User: The target is an RloB family protein from Methylobacterium.

Target sequence: MRQPTNGFGKSLKPRISGKKRSKSRVIAVAYDGERTEDRYFKGWKIQIGTAATEIRPYYVKSGGNVLQAVEKCVQWLEREGPFEEIYCVCDTDDTTAENLRKAMALAASKNINLCLSTRSFEVWIALHWDGMSSAPVSSEDDAIALVAKNYKAYNKKCKEVEFNVLFQRTDIACRNAEALIKRNLPNPATDVHKLVRKLLNIYNKIKNNSKVKKK

Starting nanobody, numbered sequentially: QVQLQESGGGLVQAGGSLRLSCAVSGSTFNIAIVGWYRQAPGKQREFVASITSEGDTYYRDSVKGRFTISRDNAKNTVYLQMNSLKPEDTAVYYCNAMAIIYGGYVYLTEYWGQGTQVTVSS

This is the structural model for those sequences.
Amino acid sequence: MRQPTNGFGKSLKPRISGKKRSKSRVIAVAYDGERTEDRYFKGWKIQIGTAATEIRPYYVKSGGNVLQAVEKCVQWLEREGPFEEIYCVCDTDDTTAENLRKAMALAASKNINLCLSTRSFEVWIALHWDGMSSAPVSSEDDAIALVAKNYKAYNKKCKEVEFNVLFQRTDIACRNAEALIKRNLPNPATDVHKLVRKLLNIYNKIKNNSKVKKK
Amino acid sequence: QVQLQESGGGLVQAGGSLRLSCAVSGSTFNIAIVGWYRQAPGKQREFVASITSEGDTYYRDSVKGRFTISRDNAKNTVYLQMNSLKPEDTAVYYCNAMAIIYGGYVYLTEYWGQGTQVTVSS
Repeated sequence: MRQPTNGFGKSLKPRISGKKRSKSRVIAVAYDGERTEDRYFKGWKIQIGTAATEIRPYYVKSGGNVLQAVEKCVQWLEREGPFEEIYCVCDTDDTTAENLRKAMALAASKNINLCLSTRSFEVWIALHWDGMSSAPVSSEDDAIALVAKNYKAYNKKCKEVEFNVLFQRTDIACRNAEALIKRNLPNPATDVHKLVRKLLNIYNKIKNNSKVKKK
Repeated sequence: QVQLQESGGGLVQAGGSLRLSCAVSGSTFNIAIVGWYRQAPGKQREFVASITSEGDTYYRDSVKGRFTISRDNAKNTVYLQMNSLKPEDTAVYYCNAMAIIYGGYVYLTEYWGQGTQVTVSS
């Protein structure tokens, strides 16, 4: 049920309050990346604001293991939930096949949407410029080179891209991610676009409402 | 191609038991997780239970202790034993399978059965 279809029930909180929310719905986004992911999703929080939907970013320290990231996401959900929707954004890194299967099953059992990039989030970042070669991303240096090809300031000492640069290219990145999936490669791969397409749609609704009200 | 065929649904009185079966056929080599979801009228589909190819099991909190998921690898069949059934367990139950391709780093395909009705009367 990781597909974008069939009314997965992920927006409903299975152990949850019957209470109505007093203002906006919350989309919770956990990630295992202190710099790049944190800046990116905090940028989306600012971009969307809090009127209809609030983005709640949360950095988890997982040690580069998808299962540990999902376990910490479950702890966060239990402590701070319920949320309307919750996403866990992870690099696959050195996660074993067994631990990946456990992470997927655990996330599904808690209605957590797992978004993966193989081997790292830099795959998602790089898709903001163009599609990818079929060469696998095997190391941090490979991941850095992938982004630096089109964003020369990106290097080992400064793994940062300005949010506004990424925001302006969001539609291109989503289309490139959809095309990449069709190539059916285990590496590089990302399905982060499933979350980010939703964020873009929310933003566009807000922008359209603002244009109507100004007129 | 993977096909999922559910069976074992029906009408049962509260407190009763049913066993659902999900026969998995086709290209099953890379099936990593098989599980059950349910959908009551007017509600969204919700997770019930799953089992990994390694045998790890997961349950929705409201069914823990009442439902047991298991797997018969020789028959490529996953079972959901549902005991102490309650009217709130009434739903269409769907089997789901997730396949992992290329060494376990990316799953690419989910498969769904057509569903089997479970009705629990008071």

Reply: All structures and outcomes here are computed rather than measured, so real binding may differ.

User: What does I100K do in the binder's CDR3?

Reply: It makes a much poorer predicted binder. Ile100 lies against the target's Met104, whereas the lysine version has no reliable placement. A charge probably suits this nonpolar contact badly, especially near the target's Arg101.

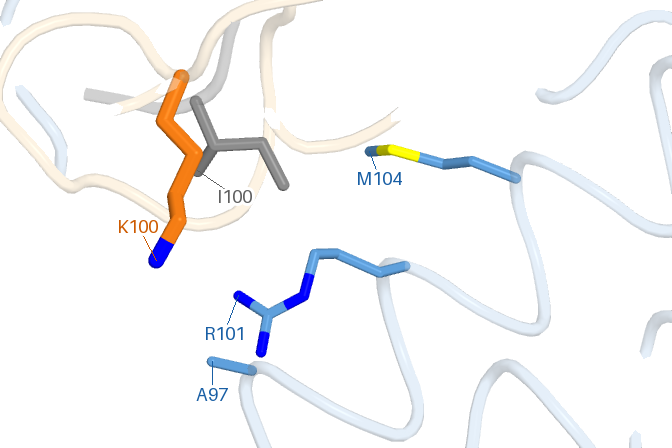
I100K near target Arg101 and Met104, with the old side chain gray, the new one orange and target residues blue. Throughout, dashed lines are the polar contacts of just the one model drawn; the discussion ignores those that don't recur across predictions.

User: What about A32G+M98I, in CDR1 and CDR3?

Reply: Predicted affinity is much higher, and this candidate becomes the parent. Binder Met98 only grazes the target's Met104, while the branched Ile98 rests against it. Gly32 gives up most of alanine's contact with target Arg101, but the binder shifts, bringing its Ile33 onto Arg101 and letting its Tyr107 hydrogen-bond to target Asn184. Closer nonpolar packing may explain the gain, though neither edit can be credited alone.

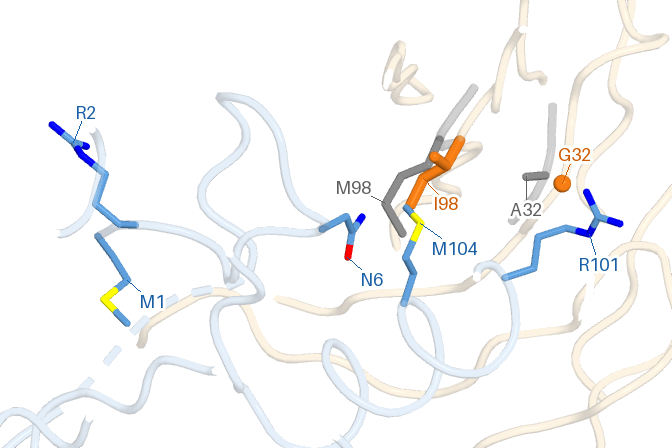
A32G+M98I, with target residues including Arg101 and Met104.

User: And T52I in CDR2?

Reply: It is predicted to stabilize the complex and is carried forward into the parent. Threonine contacts target Arg101, while isoleucine reaches Lys102 as well. Both have long hydrocarbon stems, which plausibly favor a nonpolar partner. As the binder resettles, its Ser53 trades a hydrogen bond to Arg101 for packing, its Asp56 escapes the like charge of target Glu98, and its Val106 leaves target Leu116.

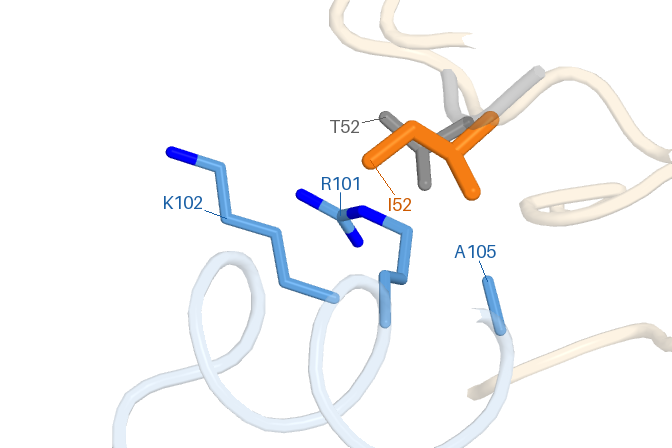
T52I beside target Arg101, Lys102 and Ala105.

User: How does Y102L fare in CDR3?

Reply: Predicted affinity is about the same, so the parent stays. Leucine takes over tyrosine's contact with target Ala97 in a shifted pose, suggesting that this small methyl group needs no aromatic partner.

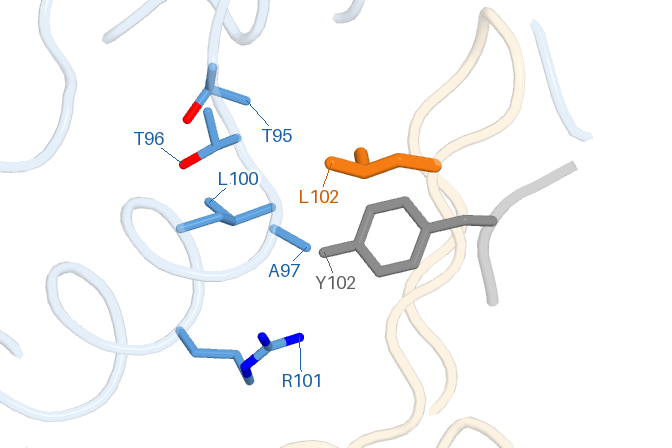
Y102L near target Thr96, Ala97 and Leu100.

User: What happens with I100V+Y107L, both in CDR3?

Reply: The pair is computed to be neutral and is not kept. Valine preserves the contact that Ile100 now makes with target Arg101. The binder's Tyr107 only brushes target Asn184 in this parent, so little seems lost when leucine finds no lasting partner.

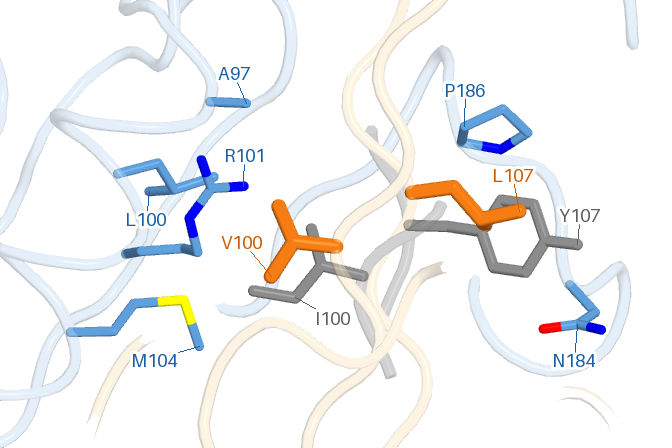
I100V+Y107L, with target Arg101, Met104 and Asn184.

User: And Y102L+T109R?

Reply: This candidate is neither a better nor a poorer predicted binder, and the parent stands. In the shifted pose, binder residue 102 loses its steady contact with target Ala97. Arg109 skims target Asn184, where threonine has no regular contact, and binder Val106 meets target Thr92. These CDR3 contacts appear easily exchanged.

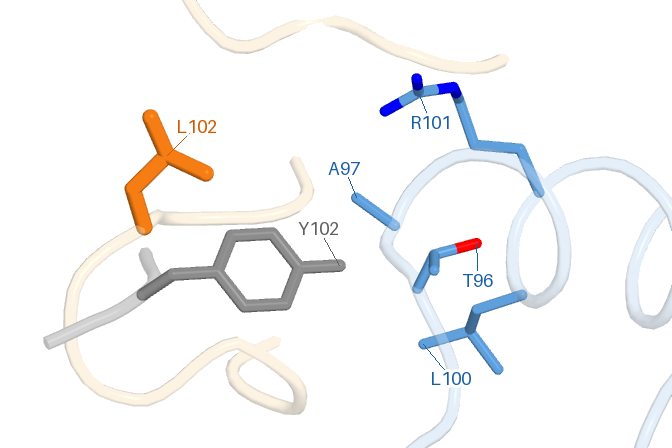
The Y102L edit of this pair, near target Ala97 and Arg101.

User: What does Y102W give?

Reply: Predicted affinity holds level, leaving the parent in place. The binder moves, but tryptophan sits against target Ala97 just as tyrosine does, and its larger ring gains no new partner.

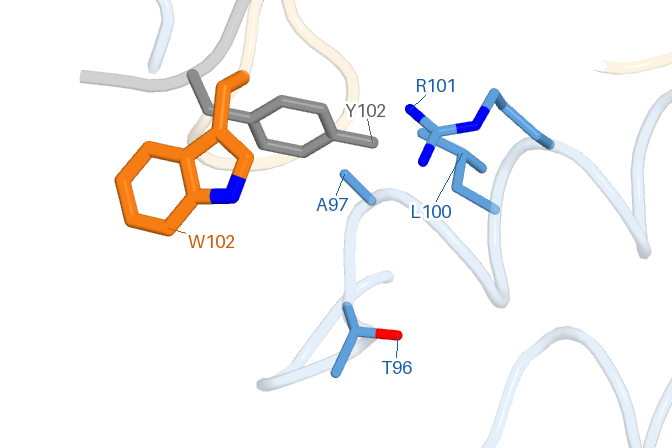
Y102W near target Thr96, Ala97 and Leu100.

User: What about V106L, further along CDR3?

Reply: It is computed to make little difference and is set aside. Valine hardly reaches target Pro186, while the longer leucine settles against Ala189 and Thr190 as the binder shifts. The contacts don't explain why the added packing brings no gain.

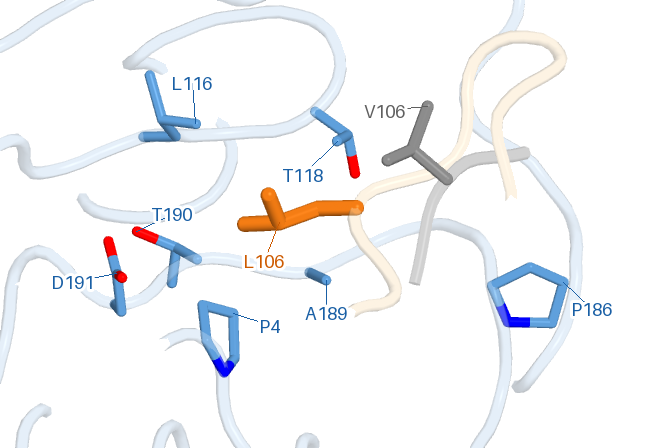
V106L near target Pro186, Ala189 and Thr190, with the old binder laid onto the new pose.

User: How does I33F do in CDR1?

Reply: It is predicted to destabilize the complex, so Ile33 stays. Isoleucine touches target Arg101 and Met104, whereas phenylalanine leaves Arg101 and lies along Met104, Ala105 and Ala108. The binder shifts, gaining a backbone hydrogen bond between its Val106 and target Thr118 but losing the salt bridge from its framework Asp61 to target Lys110. The bulky ring probably pushes it out of a better fit.

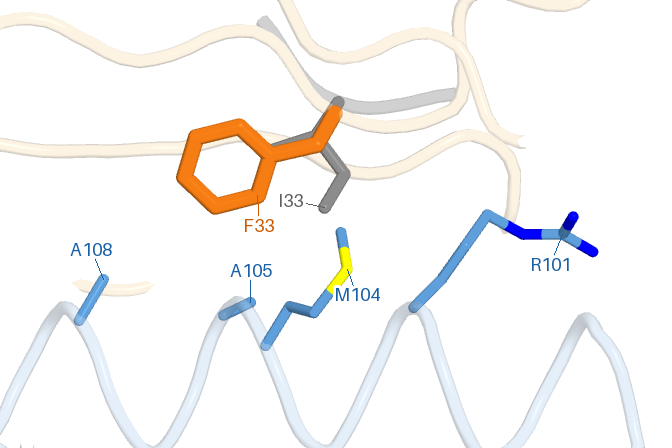
I33F beside target Arg101, Met104, Ala105 and Ala108.

User: And I100V by itself?

Reply: Predicted affinity is essentially unchanged, as is the parent. Valine keeps isoleucine's contact with target Arg101, and a shift lets binder Tyr107 hydrogen-bond to target Asn184. Either branched nonpolar residue seems adequate here.

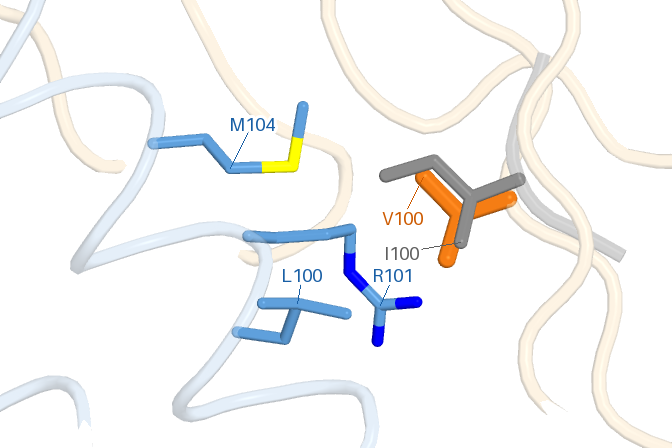
I100V near target Leu100, Arg101 and Met104.

User: What does Y58H do in CDR2?

Reply: It is computed to be strongly unfavorable and is dropped. Tyrosine covers target Ala105 and Leu106. Histidine touches both and adds Ser109, but the binder moves and its Asp61 loses the salt bridge to target Lys110. A smaller, more polar ring is likely a poor cover for this hydrophobic patch.

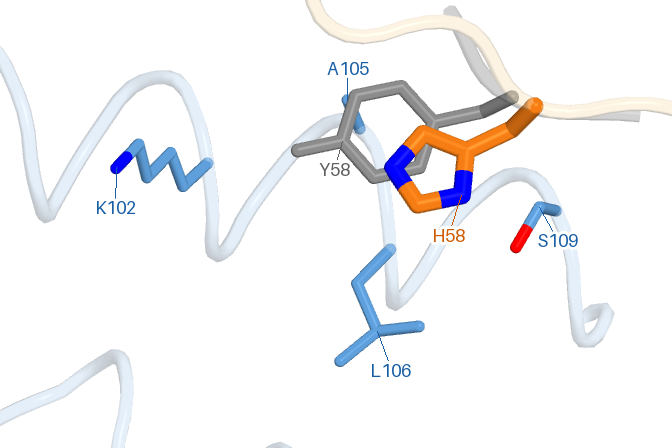
Y58H beside target Ala105, Leu106 and Ser109.

User: What about S53R, also in CDR2?

Reply: The predicted stability of the complex hardly changes, and the parent remains. Like serine, arginine lies against target Arg101, but it brings a like charge close. Meanwhile the shifted binder's Tyr102 hydrogen-bonds to the backbone of target Thr95 and contacts Thr96, which may offset the repulsion.

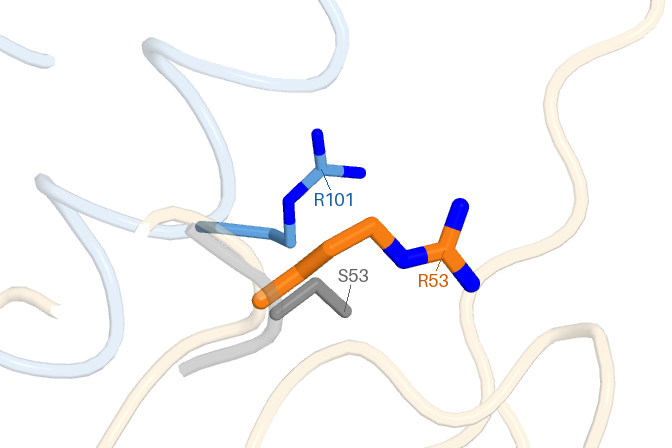
S53R next to target Arg101.

User: And S50Y+Y58H, both in CDR2?

Reply: Predicted affinity is far lower, so neither edit is kept. In the parent, Ser50 lightly touches target Ala105, and Tyr58 covers Ala105 and Leu106. The candidate cannot be placed with confidence. Tyr50 may crowd the helix, but Y58H alone is already very unfavorable, so the effect of S50Y is uncertain.

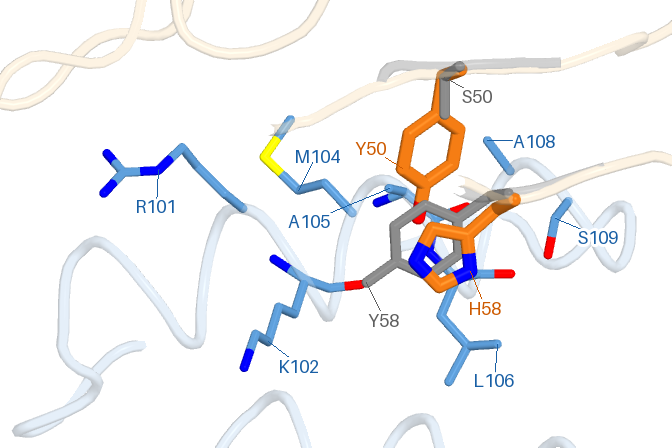
S50Y+Y58H laid onto the parent's pose, near target Ala105, Leu106 and Ser109.

User: How does Y58F+V106T compare?

Reply: It is about as good a predicted binder as the parent, which it does not replace. Phenylalanine retains tyrosine's contacts with target Ala105 and Leu106. With a shift in pose, Thr106 meets target Leu100 in place of valine's faint contact with Pro186, and binder Tyr107 reaches target Leu185. The hydrophobic ring at 58 seems to matter more than its hydroxyl, although the second edit could mask a cost.

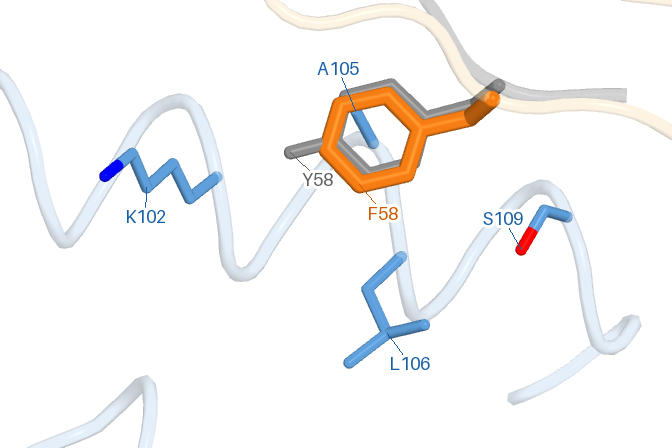
The Y58F edit of this pair, beside target Ala105 and Leu106.

User: What happens with I52W?

Reply: It is predicted to destabilize the complex severely, and Ile52 is retained. Isoleucine fits against target Arg101 and Lys102, but with tryptophan no dependable binding arrangement emerges. The double ring is presumably too large for a spot that accepts threonine and prefers isoleucine.

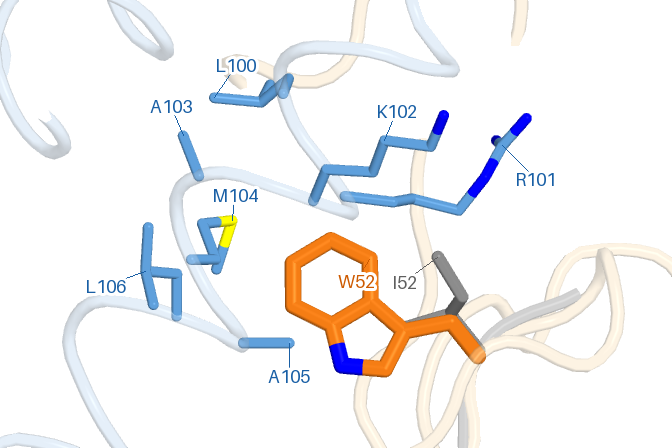
I52W laid onto the parent's pose, near target Arg101, Lys102 and Ala105.

User: And D56Q in CDR2?

Reply: The edit is computed to be neutral, so the parent stays. Although the binder shifts, aspartate and glutamine both make only glancing contact with target Lys102, so the negative charge appears to contribute little.

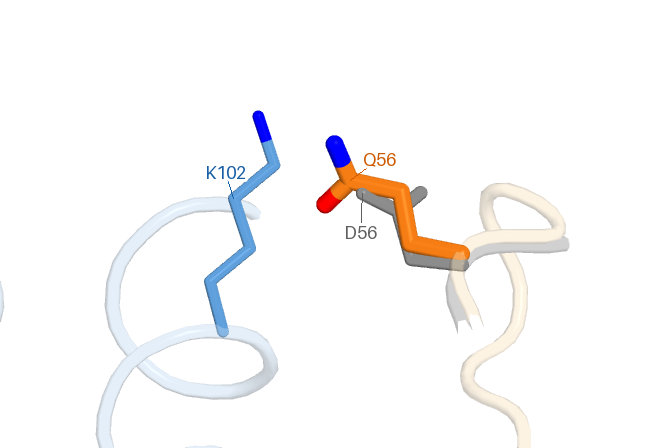
D56Q near target Lys102.

User: Which design is best overall, and what does this target want?

Reply: The best carries A32G+T52I+M98I. It is a far better predicted binder than the start, with a confidently modelled interface.

Final sequence: QVQLQESGGGLVQAGGSLRLSCAVSGSTFNIGIVGWYRQAPGKQREFVASIISEGDTYYRDSVKGRFTISRDNAKNTVYLQMNSLKPEDTAVYYCNAIAIIYGGYVYLTEYWGQGTQVTVSS

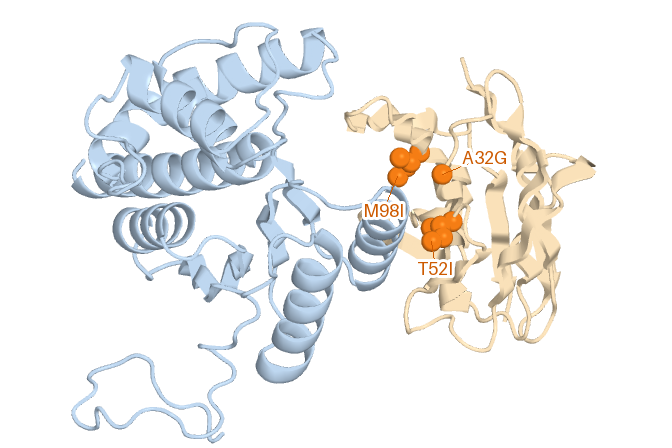
The final complex, with the target pale blue, the binder pale orange and side chains that differ from the start as orange spheres.

The predictions favor compact nonpolar side chains against the target's helix from Ala97 to Lys110. Binder Ile33, Ile52 and isoleucine or valine at 100 gather around target Arg101, with Ile52 also reaching Lys102. Target Met104 is covered by binder Ile33, Leu108 and Ile98, the last introduced together with Gly32. At binder position 58, tyrosine or probably phenylalanine suits target Ala105 and Leu106.

Further along the helix, framework Phe47 meets target Ala108 and Ser109. Salt bridges join binder Glu54 to target Arg101 and binder Asp61 to target Lys110, though these binder residues are not themselves varied.

Binder positions 53, 56, 102, 106, 107 and 109 tolerate the edits tried without a predicted gain. The predictions argue against large rings at 33 and 52, histidine at 58 and, judging from the starting design, lysine at 100.